The site on this bacterial ABC transporter domain-containing protein posed a problem of mixed chemistry. Its helices placed leucines and aromatic rings beside lysines and glutamines, so a binder had to cover a greasy surface while leaving the polar groups access to water or a partner. A series of nanobody variants was ranked against it. All structures and binding outcomes described here were computed, and none was measured.

Target sequence: MLKIKEVHAGYGRLKILRGINLNVSQGTIVALLGGNGTGKSTLLKTISGLLPVMEGSIEFDKKVITDSKPHHIVRSGLVQVTQSKEAYPAMTVEENLMLGAFTRSDKAEIKYDLEGVYSFFPALKDRRNMLSGTLSGGEVQMLVTGRGLMAKPKMLMLDEPSAALAPKVVLQIFANIYKISQTGVTILVVEQNVRMALLLAQYAYIIRDGRIMIEGKSEELINDPAIKEFFLGGTVADTSKELNA

Starting nanobody: EVQLVESGGGLVQPGGSLRLSCAASKFKIIFFGMSWVRQAPGKGLEWIGRIAIDDSTNYNPSLKSLVTISRDNSKNTLYLQMNSLRAEDTATYYCAKDGPTAPPGSVGIEALAYWGQGTTVTVSS

Predicted complex (target, then binder):
């Protein structure tokens, strides 16, 4: 579904991404894991056409999108869900959701898809006529995810959907993402919550200093003590020997 | 698709204990509310209890002292521990995947989206 080959990107002379290779298979959840400043959000912006690619290529749904404009990428079915708090607080929940269908003219299908979003997020349906400024942080995250679904994506990219949320809310958000993937939507989730992301995804990439340091099947990574040590600042040499075994 | 397979049923004497298991496949139970339901011969369905995604539990008040629901998310398995069993506890026991949220403590049989095949427990001398 998504293929990223040797991608370099950054801001002016500051190179943030330094030869990224990453693949997302159709119908799967893939996690990109790393701390702040590792290049996770920069990669999402580069894929979405919001940041130019310096080197390398990006392919989506068997088509090269490296030089494509953001609106063309969205029309191709690749949608990024921005971090929470980018809802329009003076608009209702339903009005915010309908903004996700901005590029669509298929009114009957849009209405059907809106009911689908409410089935994923019943709390949003209960609050559909309320201003989004009155929502909790978890409800705002649900809203921005639902807005992304209204674009009828083939693939959804989620930028730290659990950030700054209470543990019970994180469980609910991840449960919602899992249910969305079960409908056939391909998902790339960018996260710092390693354990929950590995429970959610089938495959994971660990990024540090703009490079993929570790990758593998989530079921193998979640039980690997070297992954815990890597994120706590352990030596990479000792950890990589265990991961390569 | 989604599969739920109950096991651990059988014959048990009055006053005995039994632990039922429900193995889930093709979905991860950590992301869903899960319930146990039973049906005694010739009777309707009786909701036993529910475990939520945060591991909080809610039970049918009439069964609360007799049952404990737990799960092992790493084995993708739901459990029902039953104690001090009586002849009236003879039934087919089902696990079920929760659908859209139902209130805690409800007899939320209508909220359940998918059911297992059931395992039979007989309490008899």
């Amino acid at each position: 579904m998504l293929k990223i080959k040797e991608v370099h990107a950054g801001y002016g002379r500051l190179k943030i991404l330094r030869g990224i290779n990453l693949n997302v298979s159709q119908g799967t959840i893939v996690a990109l894991l790393g701390g702040n400043g590792t290049g996770k959000s920069t990669l999402l912006k580069t894929i979405s056409g919001l940041l130019p690619v310096m080197e390398g290529s990006i392919e989506f749904d068997k088509k090269v999108i490296t030089d494509s404009k953001p609106h063309h990428i969205v029309r191709s079915g690749l949608v990024q869900v921005t971090q929470s708090k980018e809802a329009y607080p003076a608009m209702t929940v339903e009005e915010n959701l309908m903004l996700g269908a901005f590029t669509r003219s298929d009114k009957a299908e849009i209405k059907y898809d809106l009911e689908g979003v409410y089935s994923f997020f019943p709390a949003l349906k209960d609050r559909r006529n309320m201003l989004s400024g009155t929502l909790s942080g978890g409800e705002v995250q649900m809203l921005v995810t639902g807005r992304g679904l209204m674009a009828k994506p083939k693939m959804l990219m989620l930028d730290e959907p659990s950030a700054a949320l209470a543990p019970k809310v994180v469980l609910q958000i991840f449960a919602n993402i899992y249910k969305i993937s079960q409908t056939g939507v391909t998902i790339l989730v960018v996260e710092q919550n390693v354990r929950m992301a590995l429970l959610l995804a089938q495959y994971a990439y660990i990024i540090r200093d703009g490079r993929i340091m570790i990758e593998g099947k989530s079921e193998e990574l979640i039980n690997d003590p070297a992954i815990k040590e890597f994120f706590l600042g352990g030596t990479v040499a000792d950890t990589s020997k265990e991961l390569n075994a | 698709e989604v599969q739920l397979v109950e096991s651990g049923g059988g014959l048990v004497q009055p006053g005995g204990s039994l632990r039922l298991s429900c193995a889930a496949s093709k979905f991860k139970i950590i992301f869903f509310g899960m319930s146990w339901v039973r049906q005694a011969p010739g009777k309707g369905l009786e909701w036993i209890g529910r475990i939520a995604i945060d591991d909080s539990t809610n039970y049918n008040p009439s069964l609360k002292s007799l049952v404990t629901i737990s799960r092992d998310n790493s084995k993708n398995t739901l459990y029902l521990q039953m104690n001090s069993l009586r002849a009236e506890d003879t039934a087919t026991y089902y696990c079920a995947k929760d659908g859209p949220t139902a209130p805690p403590g409800s007899v939320g049989i209508e909220a359940l989206a998918y059911w297992g095949q059931g395992t039979t427990v007989t309490v008899s001398s």

Residues were numbered sequentially along each chain, without an antibody numbering scheme. In the starting model, F31 in the binder's first recognition loop, CDR1, lay against target F174, A175, Y178, L199 and L200. Binder K28 rested on target Y178 and made backbone-mediated hydrogen bonds with it and L199, while binder F32 met target Y178 and K179. From CDR2, I53 covered target L171 and Q172, and D54 formed a salt bridge with target K168. This nanobody was the first working design, the reference for each round of binder substitutions until a variant outranked it.

Round 1 combined F31L+I53L and scored far below the working design. The variant could not be placed reliably on the target. Both substitutions preserved hydrophobicity but changed shape, removing a flat ring in CDR1 and moving a branch point in CDR2. This round alone could not apportion the loss.

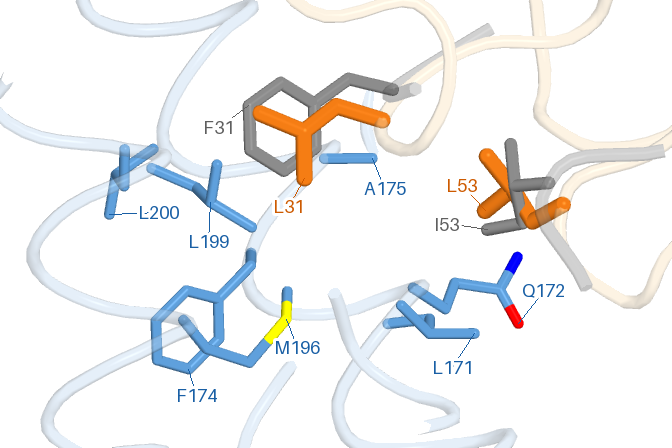
F31L+I53L near target L171, Q172, F174, A175, M196, L199 and L200, with old side chains in gray, new ones in orange and target residues in blue. The close-ups each come from a single predicted structure, whose polar contacts are dashed; the text goes by what most predictions agree on, which may be fewer bonds.

In round 2, the CDR1 substitution K26G scored about level with the working design and was not kept. The pose shifted, and a faint contact with target Q182 gave way to an equally faint one with Y178. The lysine side chain apparently contributed little.

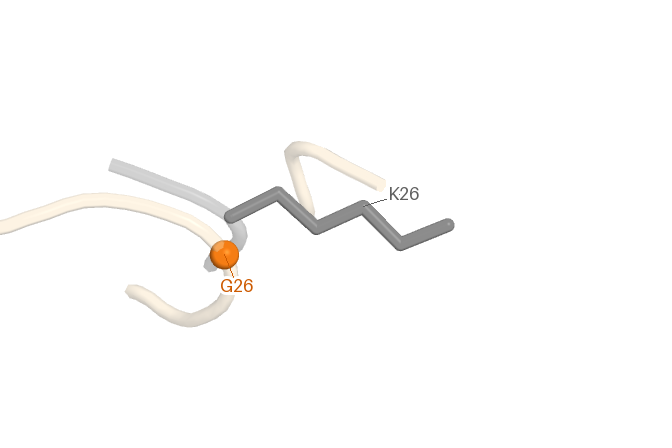
K26G, with no target residue near enough to be drawn.

I30W, also in CDR1, scored far below the working design in round 3. The isoleucine had only grazed target L199, and with tryptophan no dependable binding geometry emerged. The large, rigid indole may have been difficult to accommodate beside that leucine.

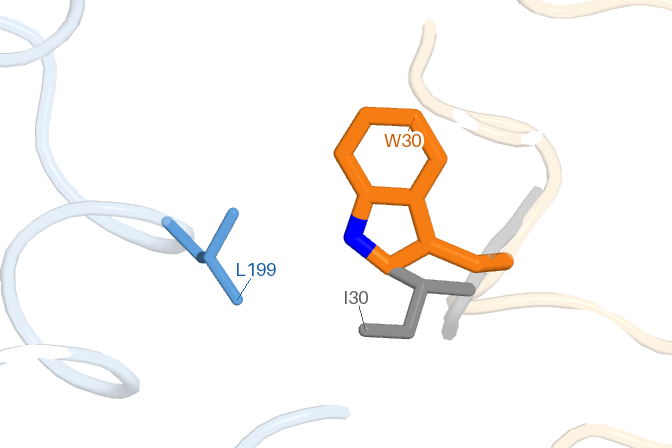
I30W beside target L199.

Round 4 tested I53L alone, which scored on a par with the working design and was set aside. Leucine covered target L171 and Q172 as isoleucine had. This tolerance pointed to F31L as the likelier cause of the loss in round 1.

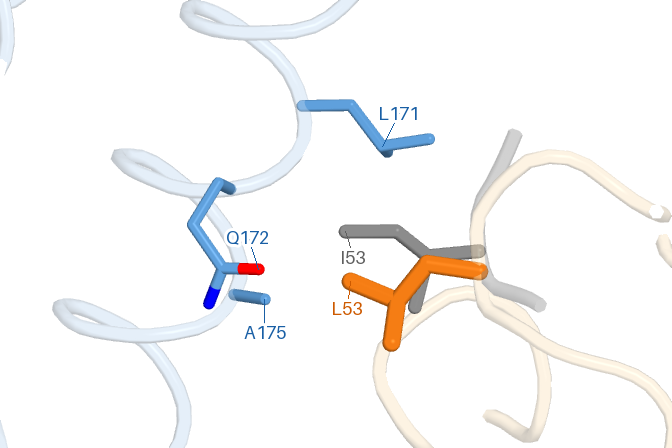
I53L with target L171, Q172 and A175.

The pair I30W+I53L scored below the working design in round 5. The drop was smaller than with I30W alone, but the modelled complex was again too uncertain for contacts to explain the difference. Leucine at binder position 53 did not make the tryptophan acceptable.

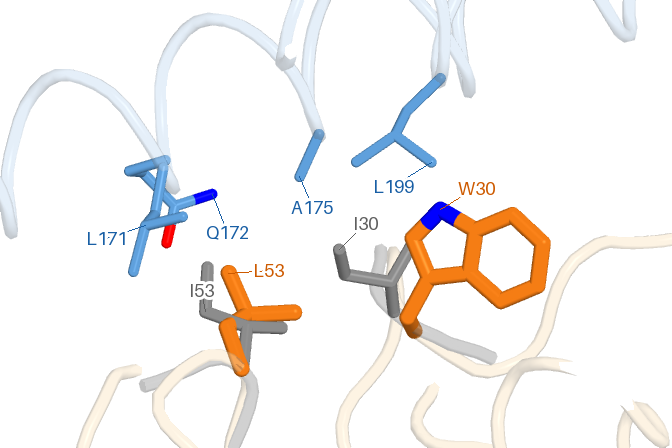
I30W+I53L with target L171, Q172, A175 and L199.

With K26G+D55G, round 6 scored about the same as the working design, which stayed in place. The pose moved, and binder G26 brushed target Y178 as well as Q182. Position 55 in CDR2 had no persistent target contact as aspartate or glycine, consistent with a peripheral role.

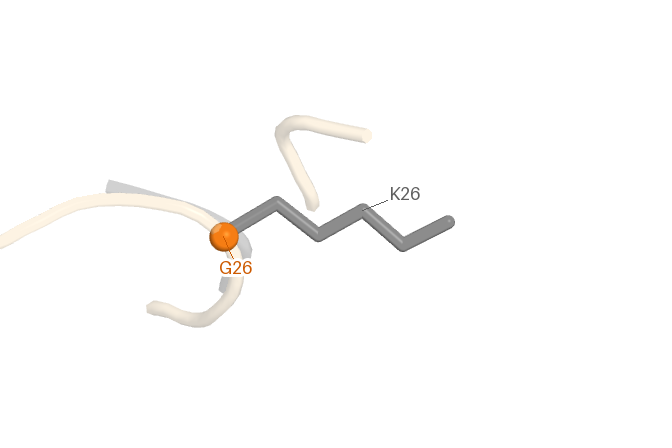
K26G from this pair, with no target residue within drawing range.

Round 7 introduced I53T and scored far below the working design. Where isoleucine had lain against target L171 and Q172, threonine yielded no trustworthy pose. Threonine branches like isoleucine but is smaller and carries a hydroxyl. Since leucine had been tolerated, the position seemed to need nonpolar bulk more than a particular branching pattern.

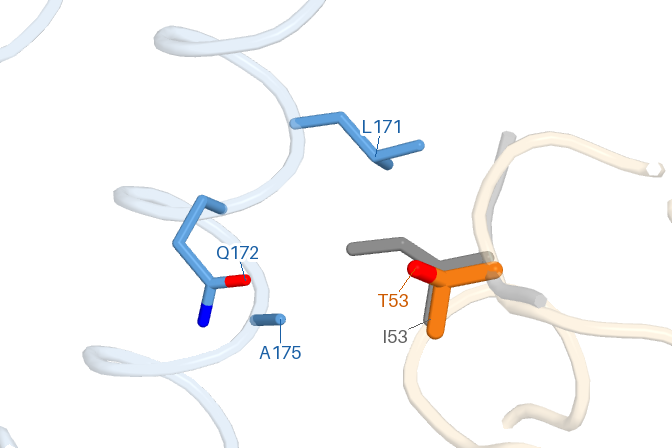
I53T near target L171, Q172 and A175.

In round 8, I30M scored above the working design and was carried forward. Methionine settled against target L199, which isoleucine had only skimmed. Its flexible, unbranched chain plausibly reached the leucine without demanding the room that tryptophan would need. The gain came despite a shift in pose that took binder F31 off L199 and ended the close packing of binder D54 against target K168.

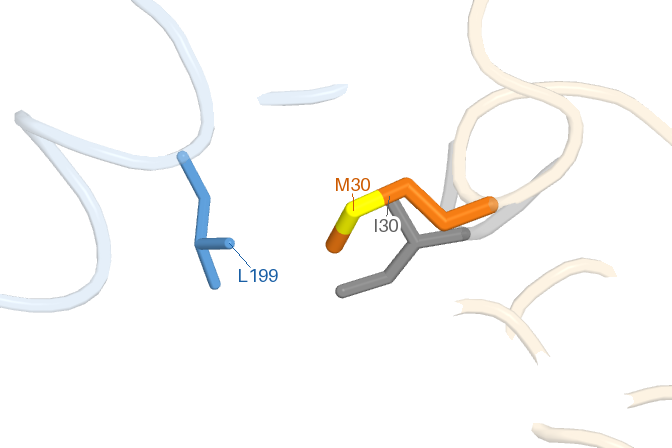
I30M next to target L199.

Added to that background in round 9, F32L+A113D scored above the working design, and both substitutions were retained. Binder L32 kept the phenylalanine's contacts with target Y178 and K179, while position 113 in CDR3 made no lasting target contact before or after. Elsewhere, binder F31 regained target L199 and picked up L171, which binder I53 released, and binder P100 came against target K179. A smaller residue at position 32 may have let the loops reseat, but neither substitution was tested alone, so the credit belonged to the pair.

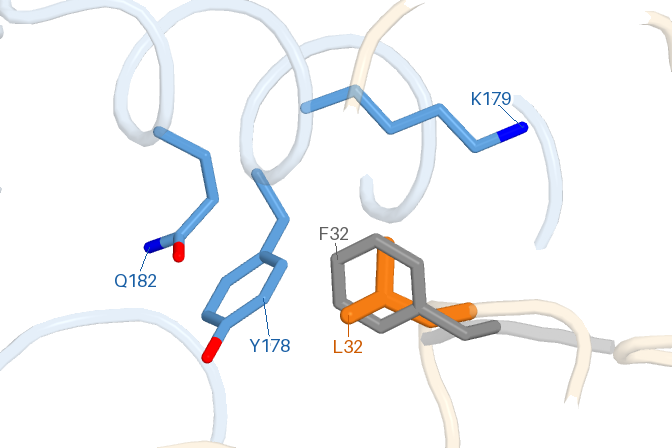
F32L with target Y178, K179 and Q182.

Round 10 placed A102Y in CDR3, scored roughly even with the working design and was not adopted. Alanine had made no regular contact, and the much larger tyrosine only just reached target S119. Binder I53 recovered target L171, while binder P104 lost target P122. The added ring seemed to find little surface to bury.

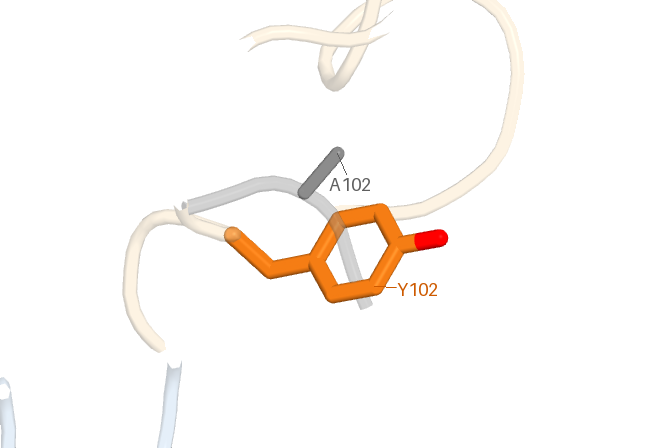
A102Y, with no target residue close enough to appear.

L32Y, in round 11, scored alongside the working design, so leucine remained. Tyrosine met the same target residues, Y178 and K179. In CDR2, I53 regained target L171 and D54 formed its salt bridge with target K168, but binder F31 left L171 and binder P100 left target K179 and Q182. These gains and losses may have cancelled.

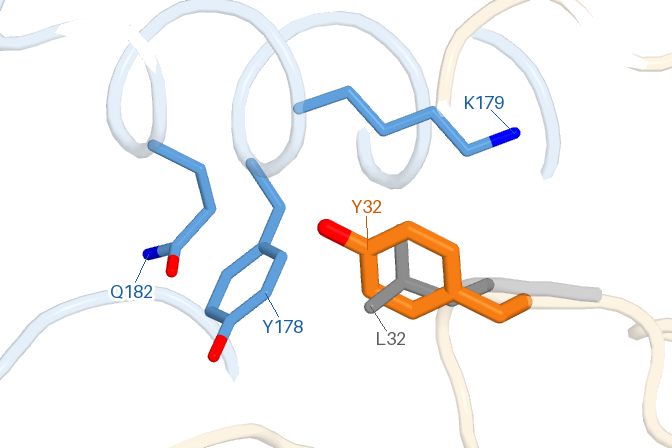
L32Y beside target Y178, K179 and Q182.

In round 12, F27Q in CDR1 scored neither clearly above nor below the working design and was dropped. Glutamine replaced a glancing contact with target Y178 by hydrogen bonds to Y178 and Q182, while binder L32 lost target K179. Exposed hydrogen bonds often yield little because they replace bonds to water, which could account for the tie.

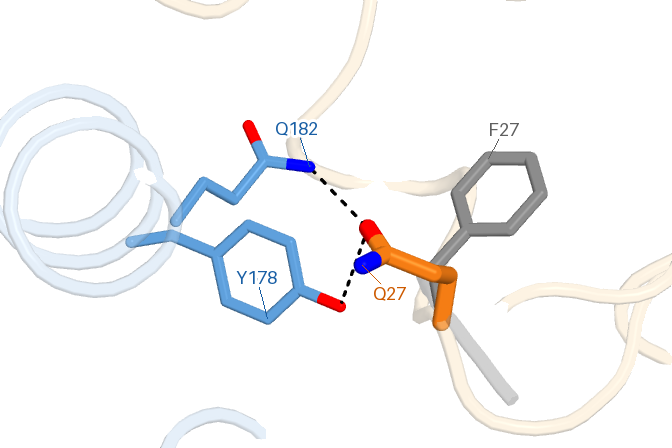
F27Q with target Y178 and Q182.

Round 13 tested F31T, which scored far below the working design. The phenylalanine had spanned target L171, F174, A175, Y178, L199 and L200, and without it the nanobody had no well-defined placement. A short, polar side chain presumably could not fill this largely hydrophobic patch.

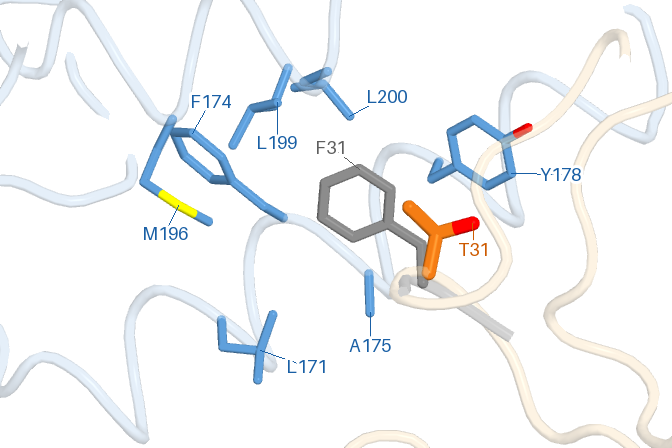
F31T laid onto the earlier design's pose, among target L171, F174, A175, Y178, M196, L199 and L200.

The CDR3 substitution P100L scored above the working design in round 14 and was incorporated. Proline had contacted target K179, Q182 and T183, whereas leucine kept only K179 and Q182. Target L171 passed from binder F31 back to binder I53, and binder P104 lost target P122. The contacts alone did not explain the gain. Leucine may have fitted the aliphatic stems of the lysine and glutamine better, or removing proline may have relaxed the loop.

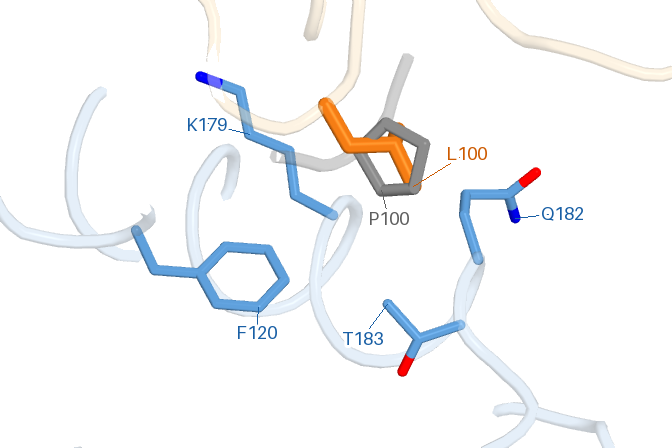
P100L near target F120, K179, Q182 and T183.

In round 15, F31L on its own scored far below the working design. The ring had covered target F174, A175, Y178, L199 and L200, and leucine gave no credible docked arrangement. Together with F31T and round 1, this suggested that hydrophobicity was insufficient here without the size and flat face of phenylalanine.

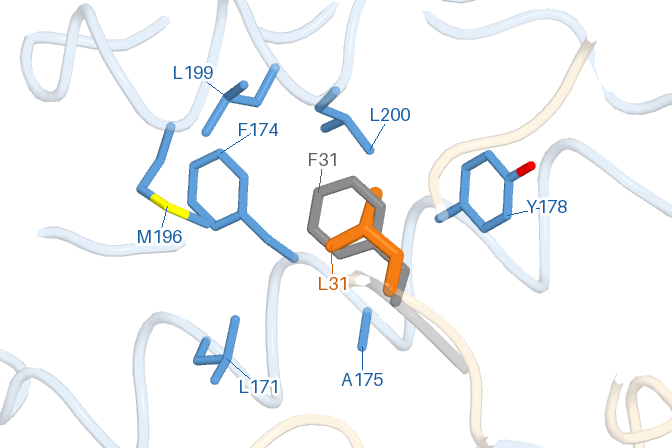
F31L among target L171, F174, A175, Y178, M196, L199 and L200.

The best design overall carried I30M+F32L+P100L+A113D. It scored far above the starting nanobody, and its interface was predicted with moderate confidence.

Final nanobody: EVQLVESGGGLVQPGGSLRLSCAASKFKIMFLGMSWVRQAPGKGLEWIGRIAIDDSTNYNPSLKSLVTISRDNSKNTLYLQMNSLRAEDTATYYCAKDGLTAPPGSVGIEALDYWGQGTTVTVSS

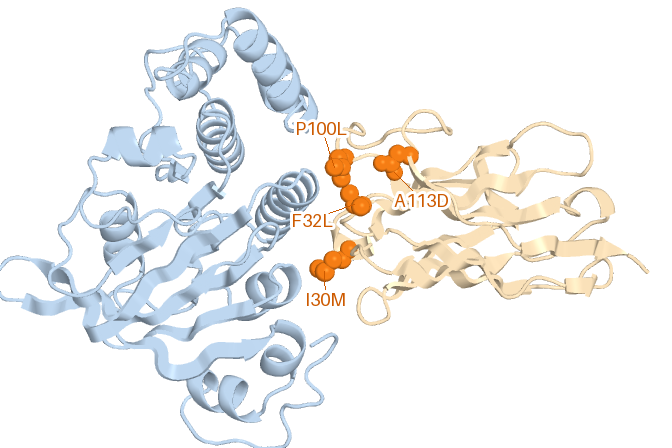
The whole final complex, with the target in pale blue, the binder in pale orange and side chains that differ from the start as orange spheres.

The predictions favored a binder anchored by phenylalanine at position 31, set against target F174, A175, Y178, L199 and L200. Around it they favored flexible methionine at position 30 against target L199, isoleucine or leucine at 53 over target L171 and Q172, and leucine at 100 along target K179 and Q182. Position 32, beside target Y178 and K179, accepted leucine or tyrosine about equally. The final model also held the hydrogen bonds of binder K28, the salt bridge from binder D54 to target K168, and a contact between binder T101 and target S119, although no substitution tested these. Changes at binder positions 26, 27, 55 and 102 made little difference, even when they added hydrogen bonds. The choices to avoid, by these predictions, were a smaller, nonaromatic residue at 31, a bulky tryptophan at 30 and a small polar side chain at 53.